The binder covers a helical face of the LexA repressor from Alphaproteobacteria, along with the end of a neighboring helix and part of the C-terminal tail of the sequence shown. It is a surface of small hydrophobic and aromatic side chains bordered by charged ones, and the binder is an antibody Fv. All structures and binding changes described here are computational predictions, unconfirmed by measurement.

Target: MLTPRQHEALVFLAAYTKRTGYSPSFGEIAEALELASKSNVHRLIKALEERGYIRRLPNRSRAIEILKKPQGQKEQS

Starting design: VH: QVQLVQSGAEVKKPGASVKLSCKASGYTFTLSSINWVRQAPGQGLEWIGRIIQVIDDTSYAQKFQGRATLTADESTSTAYMELSSLRSEDTAVYFCARRDLLSPRIILDYWGQGTLVTVSS VL: DIQMTQSPSSLSASVGDRVTITCRASQSIGRRLNWYQQKPGKAPKLLIYAASSLESGVPSRFSGSGSGTDFTLTISSLQPEDFATYYCQQSYSLPYTFGQGTKVEIK

Structure prediction before any mutation:
Amino acid sequence: MLTPRQHEALVFLAAYTKRTGYSPSFGEIAEALELASKSNVHRLIKALEERGYIRRLPNRSRAIEILKKPQGQKEQS
Amino acid sequence: QVQLVQSGAEVKKPGASVKLSCKASGYTFTLSSINWVRQAPGQGLEWIGRIIQVIDDTSYAQKFQGRATLTADESTSTAYMELSSLRSEDTAVYFCARRDLLSPRIILDYWGQGTLVTVSS
Amino acid sequence: DIQMTQSPSSLSASVGDRVTITCRASQSIGRRLNWYQQKPGKAPKLLIYAASSLESGVPSRFSGSGSGTDFTLTISSLQPEDFATYYCQQSYSLPYTFGQGTKVEIK
């Protein structure tokens, strides 16, 4: 189960990737989620990885693969 | 231009179901969520739920969990809301509204015209 | 669920008056607060997002302020077309919830 911020990040990743064919940069994620820094983005991305929702490809920016979709029930945003 | 056009008014008896539609145009349907909000006569606004097409995700207010079902059809750019086991207190205008998933704003920026559902015996 | 309480429930004012509507959340919502205007028979229209940011095409006489639990919508000089009901709405957590509304009547 994802926190509201984690869910928001996953949704943005999915929408951005659907539009463009590649992943947003951490700067673009920070801007879209109104986060103060890229370190906050790193924390969200790490949490999504640990929970199995995404995988980062090593040594590549813009290379985040979405592995599973969240369940919508009882989520907080 | 973004437009959401909803299906026409419905009159239902208690215990029936209703399925409402919301057809989107002027933008890429799957890059938004569609939210459903109702308003009983003379009352305020009540959020029912939302569907996020791009990840097949649905969320409902607890009050509607188990009675409301949100679906969407990408090929027709149409969202649907089905509400079952209707009661008189479900009499309301039902709105669909979109949120742009690529925007940092968590807002409902475009709304359909609303569909009146009347539940009476 | 986060309860949103608006005050007042209704008000009457003259053209040119300064109008203030308040909204209180039952817990902190940061700045995740939107304001909508609704005229009879119409869908709501977004005025203010993120507590204080003005939506495109909305007249500058509308402004919003606040954070945490207490928020204010201000109309600096009421115009005849501002006759409507105004709703605050939190976008912090699901379910999204609205205040009960404030009806503004022009004398």

Binder residues carry H: for the heavy chain or L: for the light chain, and unprefixed residues belong to the target. Numbering runs sequentially along each chain and follows no antibody scheme. Each variant is built on and compared with the reference, the best design so far, which is initially the starting design.

## Serine at H:102

Carrying H:Leu102Ser in CDR-H3, the binder is predicted to attach far less firmly. The leucine lies against Phe12, Ala15, Tyr16 and Arg19, spanning successive turns of the helix. With serine, the binder cannot be placed reliably, so there are no new contacts to read. Presumably a small hydroxyl side chain cannot cover this largely nonpolar patch. The leucine stays.

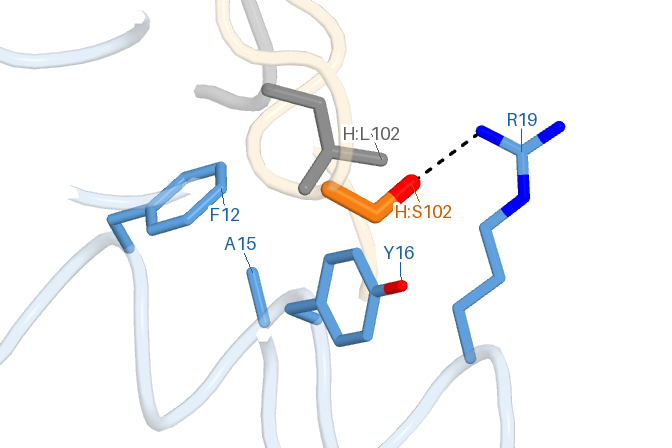
H:Leu102Ser, with the old side chain in gray, the new one in orange, and target residues Phe12, Ala15, Tyr16 and Arg19 in blue. Here and below, any dashes link polar atoms that lie close in one sampled model; only those that persist from model to model count as bonds in the text.

## Aspartate at H:32

When modelled, H:Ser32Asp in CDR-H1 hurts binding. Neither side chain makes a lasting contact with the target. Elsewhere H:Thr30 meets Lys18, H:Ile55 meets His7 and H:Asp56 settles against Lys69, gains that do not explain the decline. A charge may be awkward within this loop, though that is conjecture. The serine is kept.

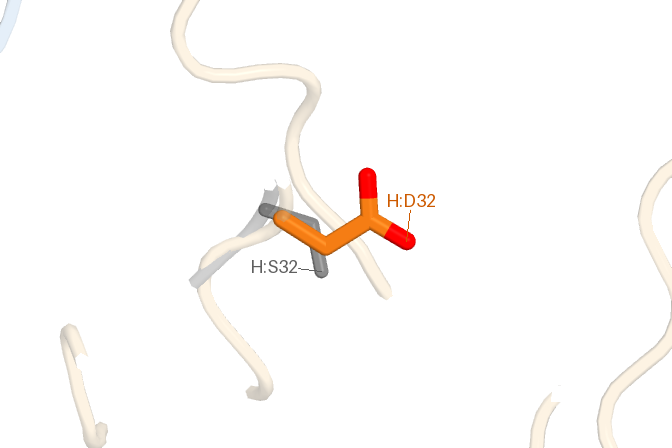
H:Ser32Asp, with no target residue near enough to be drawn.

## Glutamate at H:57

The H:Asp57Glu variant should bind more tightly than the reference. In CDR-H2, the aspartate hydrogen-bonds to His7 and to the backbone of Gly72. Glutamate gives up the backbone bond but keeps the one to His7, and also rests against His7 and Gln73. Its extra methylene seems to add packing while preserving the polar link. This becomes the reference.

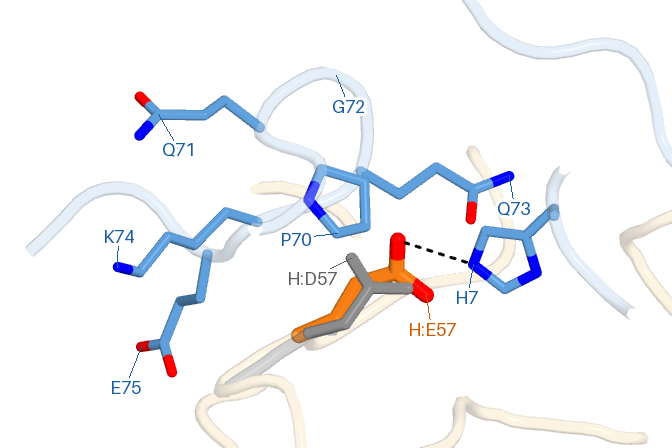
H:Asp57Glu beside His7 and the target's tail from Pro70 to Glu75.

## Tryptophan at H:57

H:Glu57Trp likely disfavors complex formation, and by a wide margin. The indole finds Val11 and Pro70, but the hydrogen bond to His7 disappears, as does the packing against His7 and Gln73. I take this to mean that hydrophobic bulk is a poor substitute for a polar partner to the histidine. Glutamate remains.

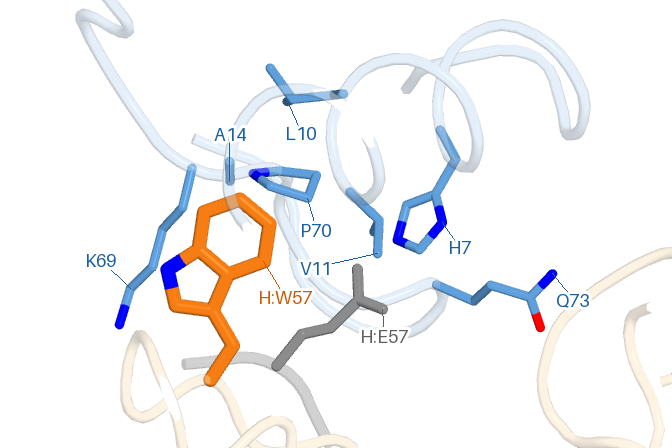
H:Glu57Trp among target residues including His7, Val11, Pro70 and Gln73.

## Phenylalanine at H:55, glutamine at L:95

Following H:Ile55Phe and L:Pro95Gln, the complex is predicted to be more stable. In the reference, the CDR-H2 isoleucine touches only Pro70, whereas the phenyl ring reaches Leu10, Val11, Ala14, Lys69 and Pro70, bridging helix and tail. In CDR-L3, the glutamine just grazes Gln73, where proline had no lasting contact.

The backbones of H:Thr58 and H:Tyr60 also gain hydrogen bonds to Gln73, and L:Leu94 meets His7. A better-filled hydrophobic groove is an appealing explanation, but neither replacement is tested alone, so the credit stays with the pair. Both enter the reference.

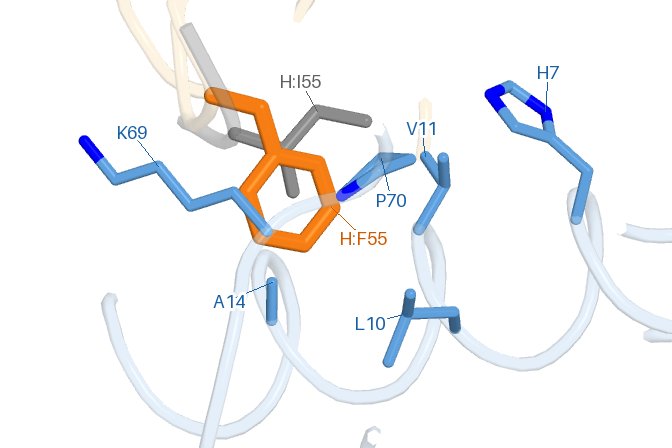
H:Ile55Phe with His7, Leu10, Val11, Ala14, Lys69 and Pro70.

## Serine at L:30

L:Gly30Ser in CDR-L1 is probably a neutral change for predicted binding. Neither glycine nor serine engages the target consistently, so the loop appears to accept a small side chain without profiting from it. The reference keeps glycine.

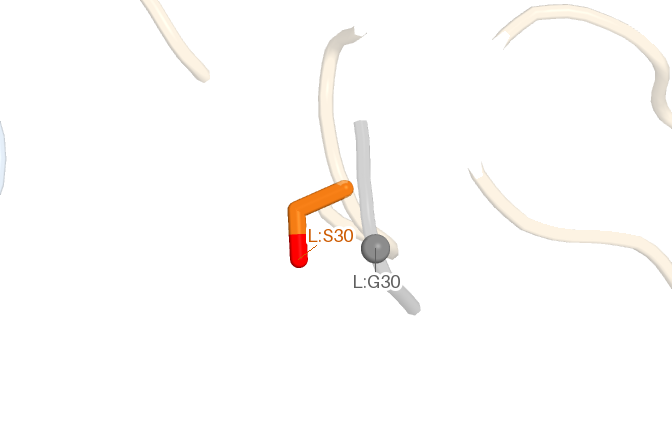
L:Gly30Ser, with no target residue close enough to show.

## Arginine at H:106

With H:Ile106Arg in CDR-H3, the binder is expected to attach more firmly. Arginine only brushes Glu8, just as isoleucine does, so the interest lies in the surroundings. H:Arg99 gains a salt bridge to Glu8, while L:Arg32 loses both its own bridge to Glu8 and its close approach to the like-charged Arg5. L:Leu94 leaves His7. The benefit may therefore be indirect, arising from a better arrangement of charges. The arginine is carried forward.

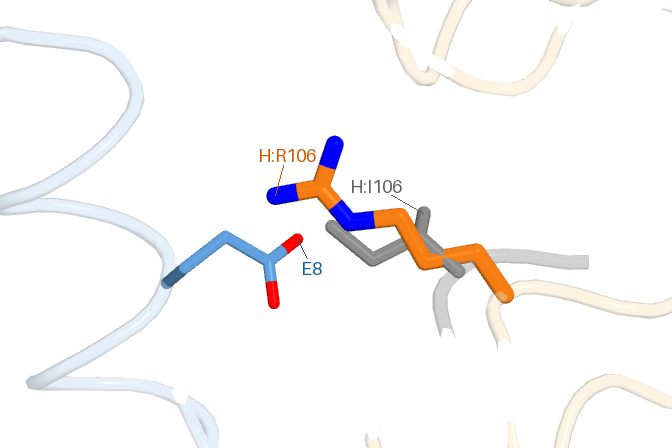
H:Ile106Arg near Glu8 of the target.

## Phenylalanine at H:101

Evaluated in the model, H:Leu101Phe hurts binding. This CDR-H3 leucine sits on Val11 and Ala15, and the ring keeps only Val11. H:Pro104 comes away from Ala32 and Glu34, and H:Glu57 loses its packing against His7, although H:Arg106 gains contact with Leu33 and hydrogen bonds to the backbones of Ala32 and Leu33. The ring may be too bulky to lie here without displacing its loop. Leucine is retained.

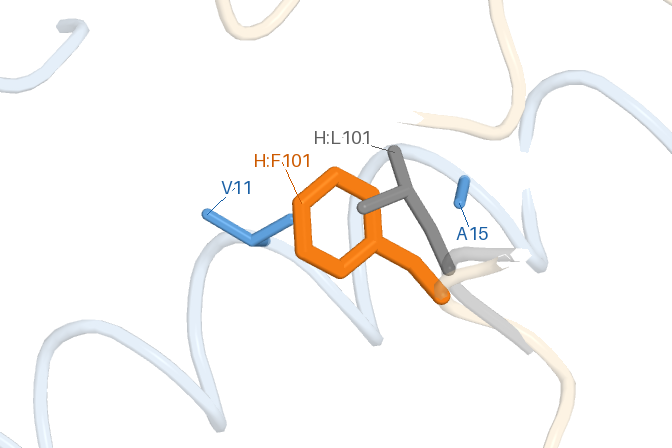
H:Leu101Phe opposite Val11 and Ala15.

## Lysine at H:55, asparagine at L:94

The variant with H:Phe55Lys and L:Leu94Asn should bind far less tightly than the reference. No dependable model of the complex emerges. Beforehand, the phenylalanine occupies the groove between helix and tail, while the CDR-L3 leucine only skims Glu8. Putting a positive charge in that nonpolar groove, next to Lys69, is a plausible cause, though the asparagine's share cannot be separated. Neither is adopted.

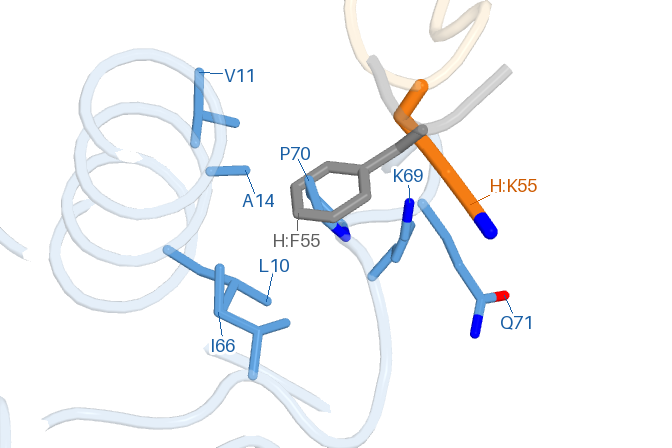
H:Phe55Lys with target residues including Leu10, Val11, Ala14, Lys69 and Pro70.

## Isoleucine at H:31, tyrosine at H:57

Together, H:Leu31Ile and H:Glu57Tyr likely disfavor complex formation. In CDR-H1, isoleucine keeps Ala15 and Lys18 but no longer reaches Arg19. Tyrosine preserves the glutamate's current packing against His7, Pro70 and Gly72 and adds Gln71, yet forfeits the hydrogen bond to His7. L:Leu94 also regains contact with that histidine. The lost bond echoes the tryptophan variant, but either replacement could be responsible, and both are dropped.

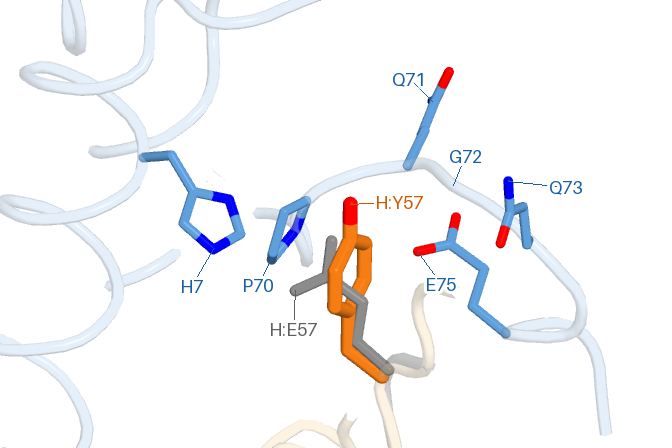
H:Glu57Tyr beside His7, Pro70, Gln71, Gly72, Gln73 and Glu75.

## Phenylalanine at L:94

After L:Leu94Phe, the computed complex is about equally stable. The ring makes fuller contact with Glu8 than the leucine's glancing touch. However, the salt bridge from H:Arg99 to Glu8 is lost, and both H:Arg106 and L:Arg32 come close to Arg5. Added packing and poorer electrostatics may roughly cancel. The reference is unchanged.

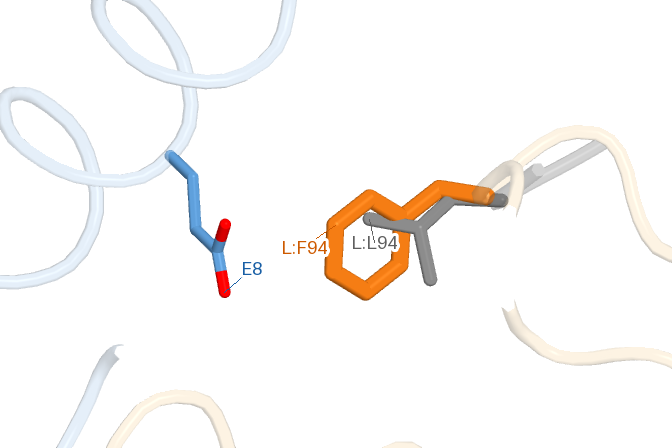
L:Leu94Phe next to Glu8.

## Serine at L:30 on the current reference

L:Gly30Ser, now alongside H:Arg106, is again predicted to be a neutral change. As before, neither residue holds any contact with the target, which fits a position outside the interface. Glycine stays.

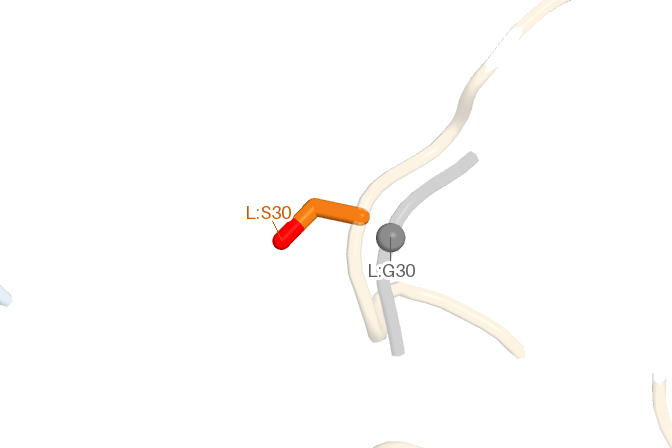
L:Gly30Ser, with the target too distant to be drawn.

## Asparagine at H:56

Carrying H:Asp56Asn, the binder is expected to attach with about equal firmness. This CDR-H2 aspartate forms a salt bridge with Lys69 in the starting design but hardly reaches it in the current reference. Asparagine has no persistent contact, and the binder shifts on the target. The charge seems to contribute little by this stage. The replacement is not taken up.

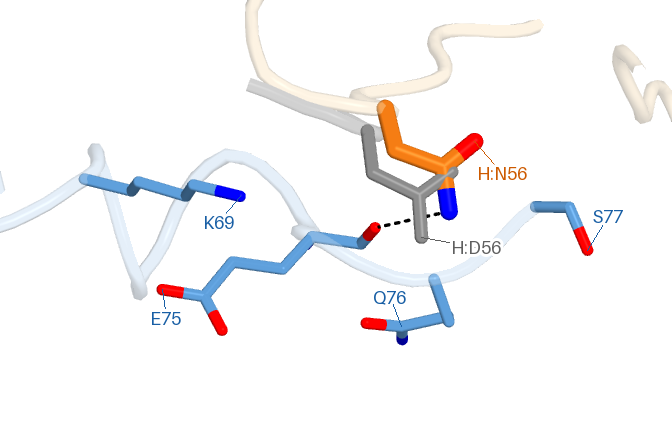
H:Asp56Asn with Lys69, Glu75, Gln76 and Ser77.

## Tyrosine at H:30

On evaluation, H:Thr30Tyr in CDR-H1 hurts predicted binding. Both side chains lie against Lys18, but with tyrosine present the lysine loses its contact with H:Leu31 and its salt bridge to the framework residue H:Glu74. The large ring may crowd out these partners, and new packing between H:Arg106 and Glu8 apparently does not compensate. Threonine is kept.

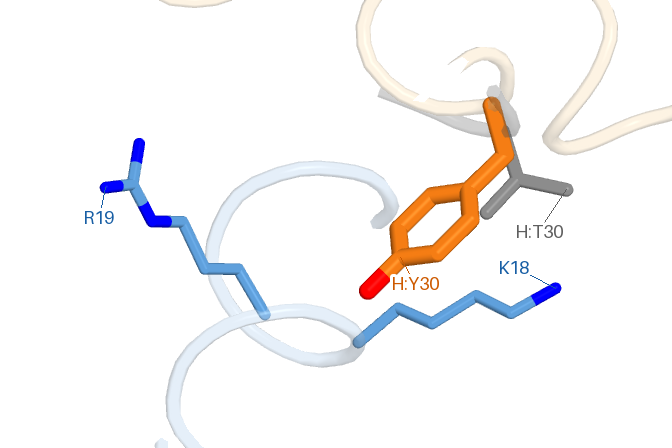
H:Thr30Tyr beside Lys18 and Arg19.

## Aspartate at H:57, tyrosine at L:32

The variant combining H:Glu57Asp and L:Arg32Tyr should bind far less tightly than the reference. Aspartate still hydrogen-bonds to His7 but loses the packing against His7, Pro70 and Gly72. In CDR-L1, the arginine's salt bridge to Glu34 becomes a hydrogen bond from tyrosine. The bridge between H:Arg99 and Glu8 also goes, and H:Arg106 approaches Arg5. The earlier comparison of aspartate and glutamate suggests that shortening H:57 costs something, while the tyrosine's effect is not isolated. Neither is carried forward.

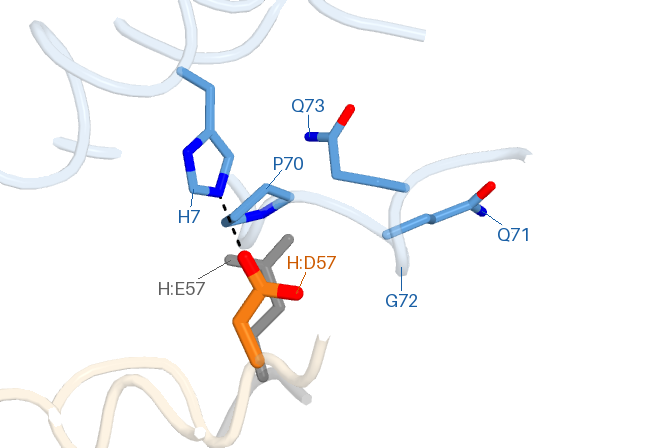
H:Glu57Asp with His7 and the target's tail from Pro70 to Gln73.

## The resulting design

The best design carries H:Ile55Phe, H:Asp57Glu, H:Ile106Arg and L:Pro95Gln. It is predicted to bind far better than the starting design, and its interface is modelled with confidence.

Final design: VH: QVQLVQSGAEVKKPGASVKLSCKASGYTFTLSSINWVRQAPGQGLEWIGRIIQVFDETSYAQKFQGRATLTADESTSTAYMELSSLRSEDTAVYFCARRDLLSPRRILDYWGQGTLVTVSS VL: DIQMTQSPSSLSASVGDRVTITCRASQSIGRRLNWYQQKPGKAPKLLIYAASSLESGVPSRFSGSGSGTDFTLTISSLQPEDFATYYCQQSYSLQYTFGQGTKVEIK

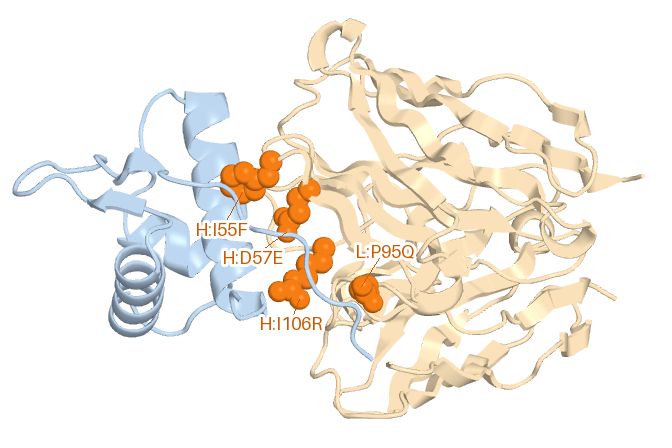
The whole final complex, with the target in pale blue, the binder in pale orange and the side chains that differ from the start as orange spheres.

## What this surface asks of a binder

The predictions favor a hydrophobic center fitted closely to the helix. That means leucine at H:102 over Phe12, Ala15, Tyr16 and Arg19, and leucine at H:101 over Val11 and Ala15, with H:Leu31, H:Ile52 and H:Val54 completing the cover. Phenylalanine at H:55, favored in combination with L:Gln95, spans helix and tail. At H:57, glutamate is the preferred residue of those tried, and the only one that both hydrogen-bonds to His7 and packs against the tail.

Around the rim, the favored design pairs opposite charges: H:Arg99 with Glu8, L:Arg32 with Glu34 and H:Glu74 with Lys18. Arginine at H:106 seems to help indirectly.

The models argue against serine at H:102, aspartate at H:32 and aromatic bulk at H:30, H:57 or H:101. Lysine at H:55 and tyrosine at L:32 are suspect too, though seen only in paired replacements. The changes tried singly at L:30, L:94 and H:56 make little predicted difference. On this surface, a larger side chain appears worthwhile only when it leaves the neighboring hydrogen bonds and charge pairs well arranged.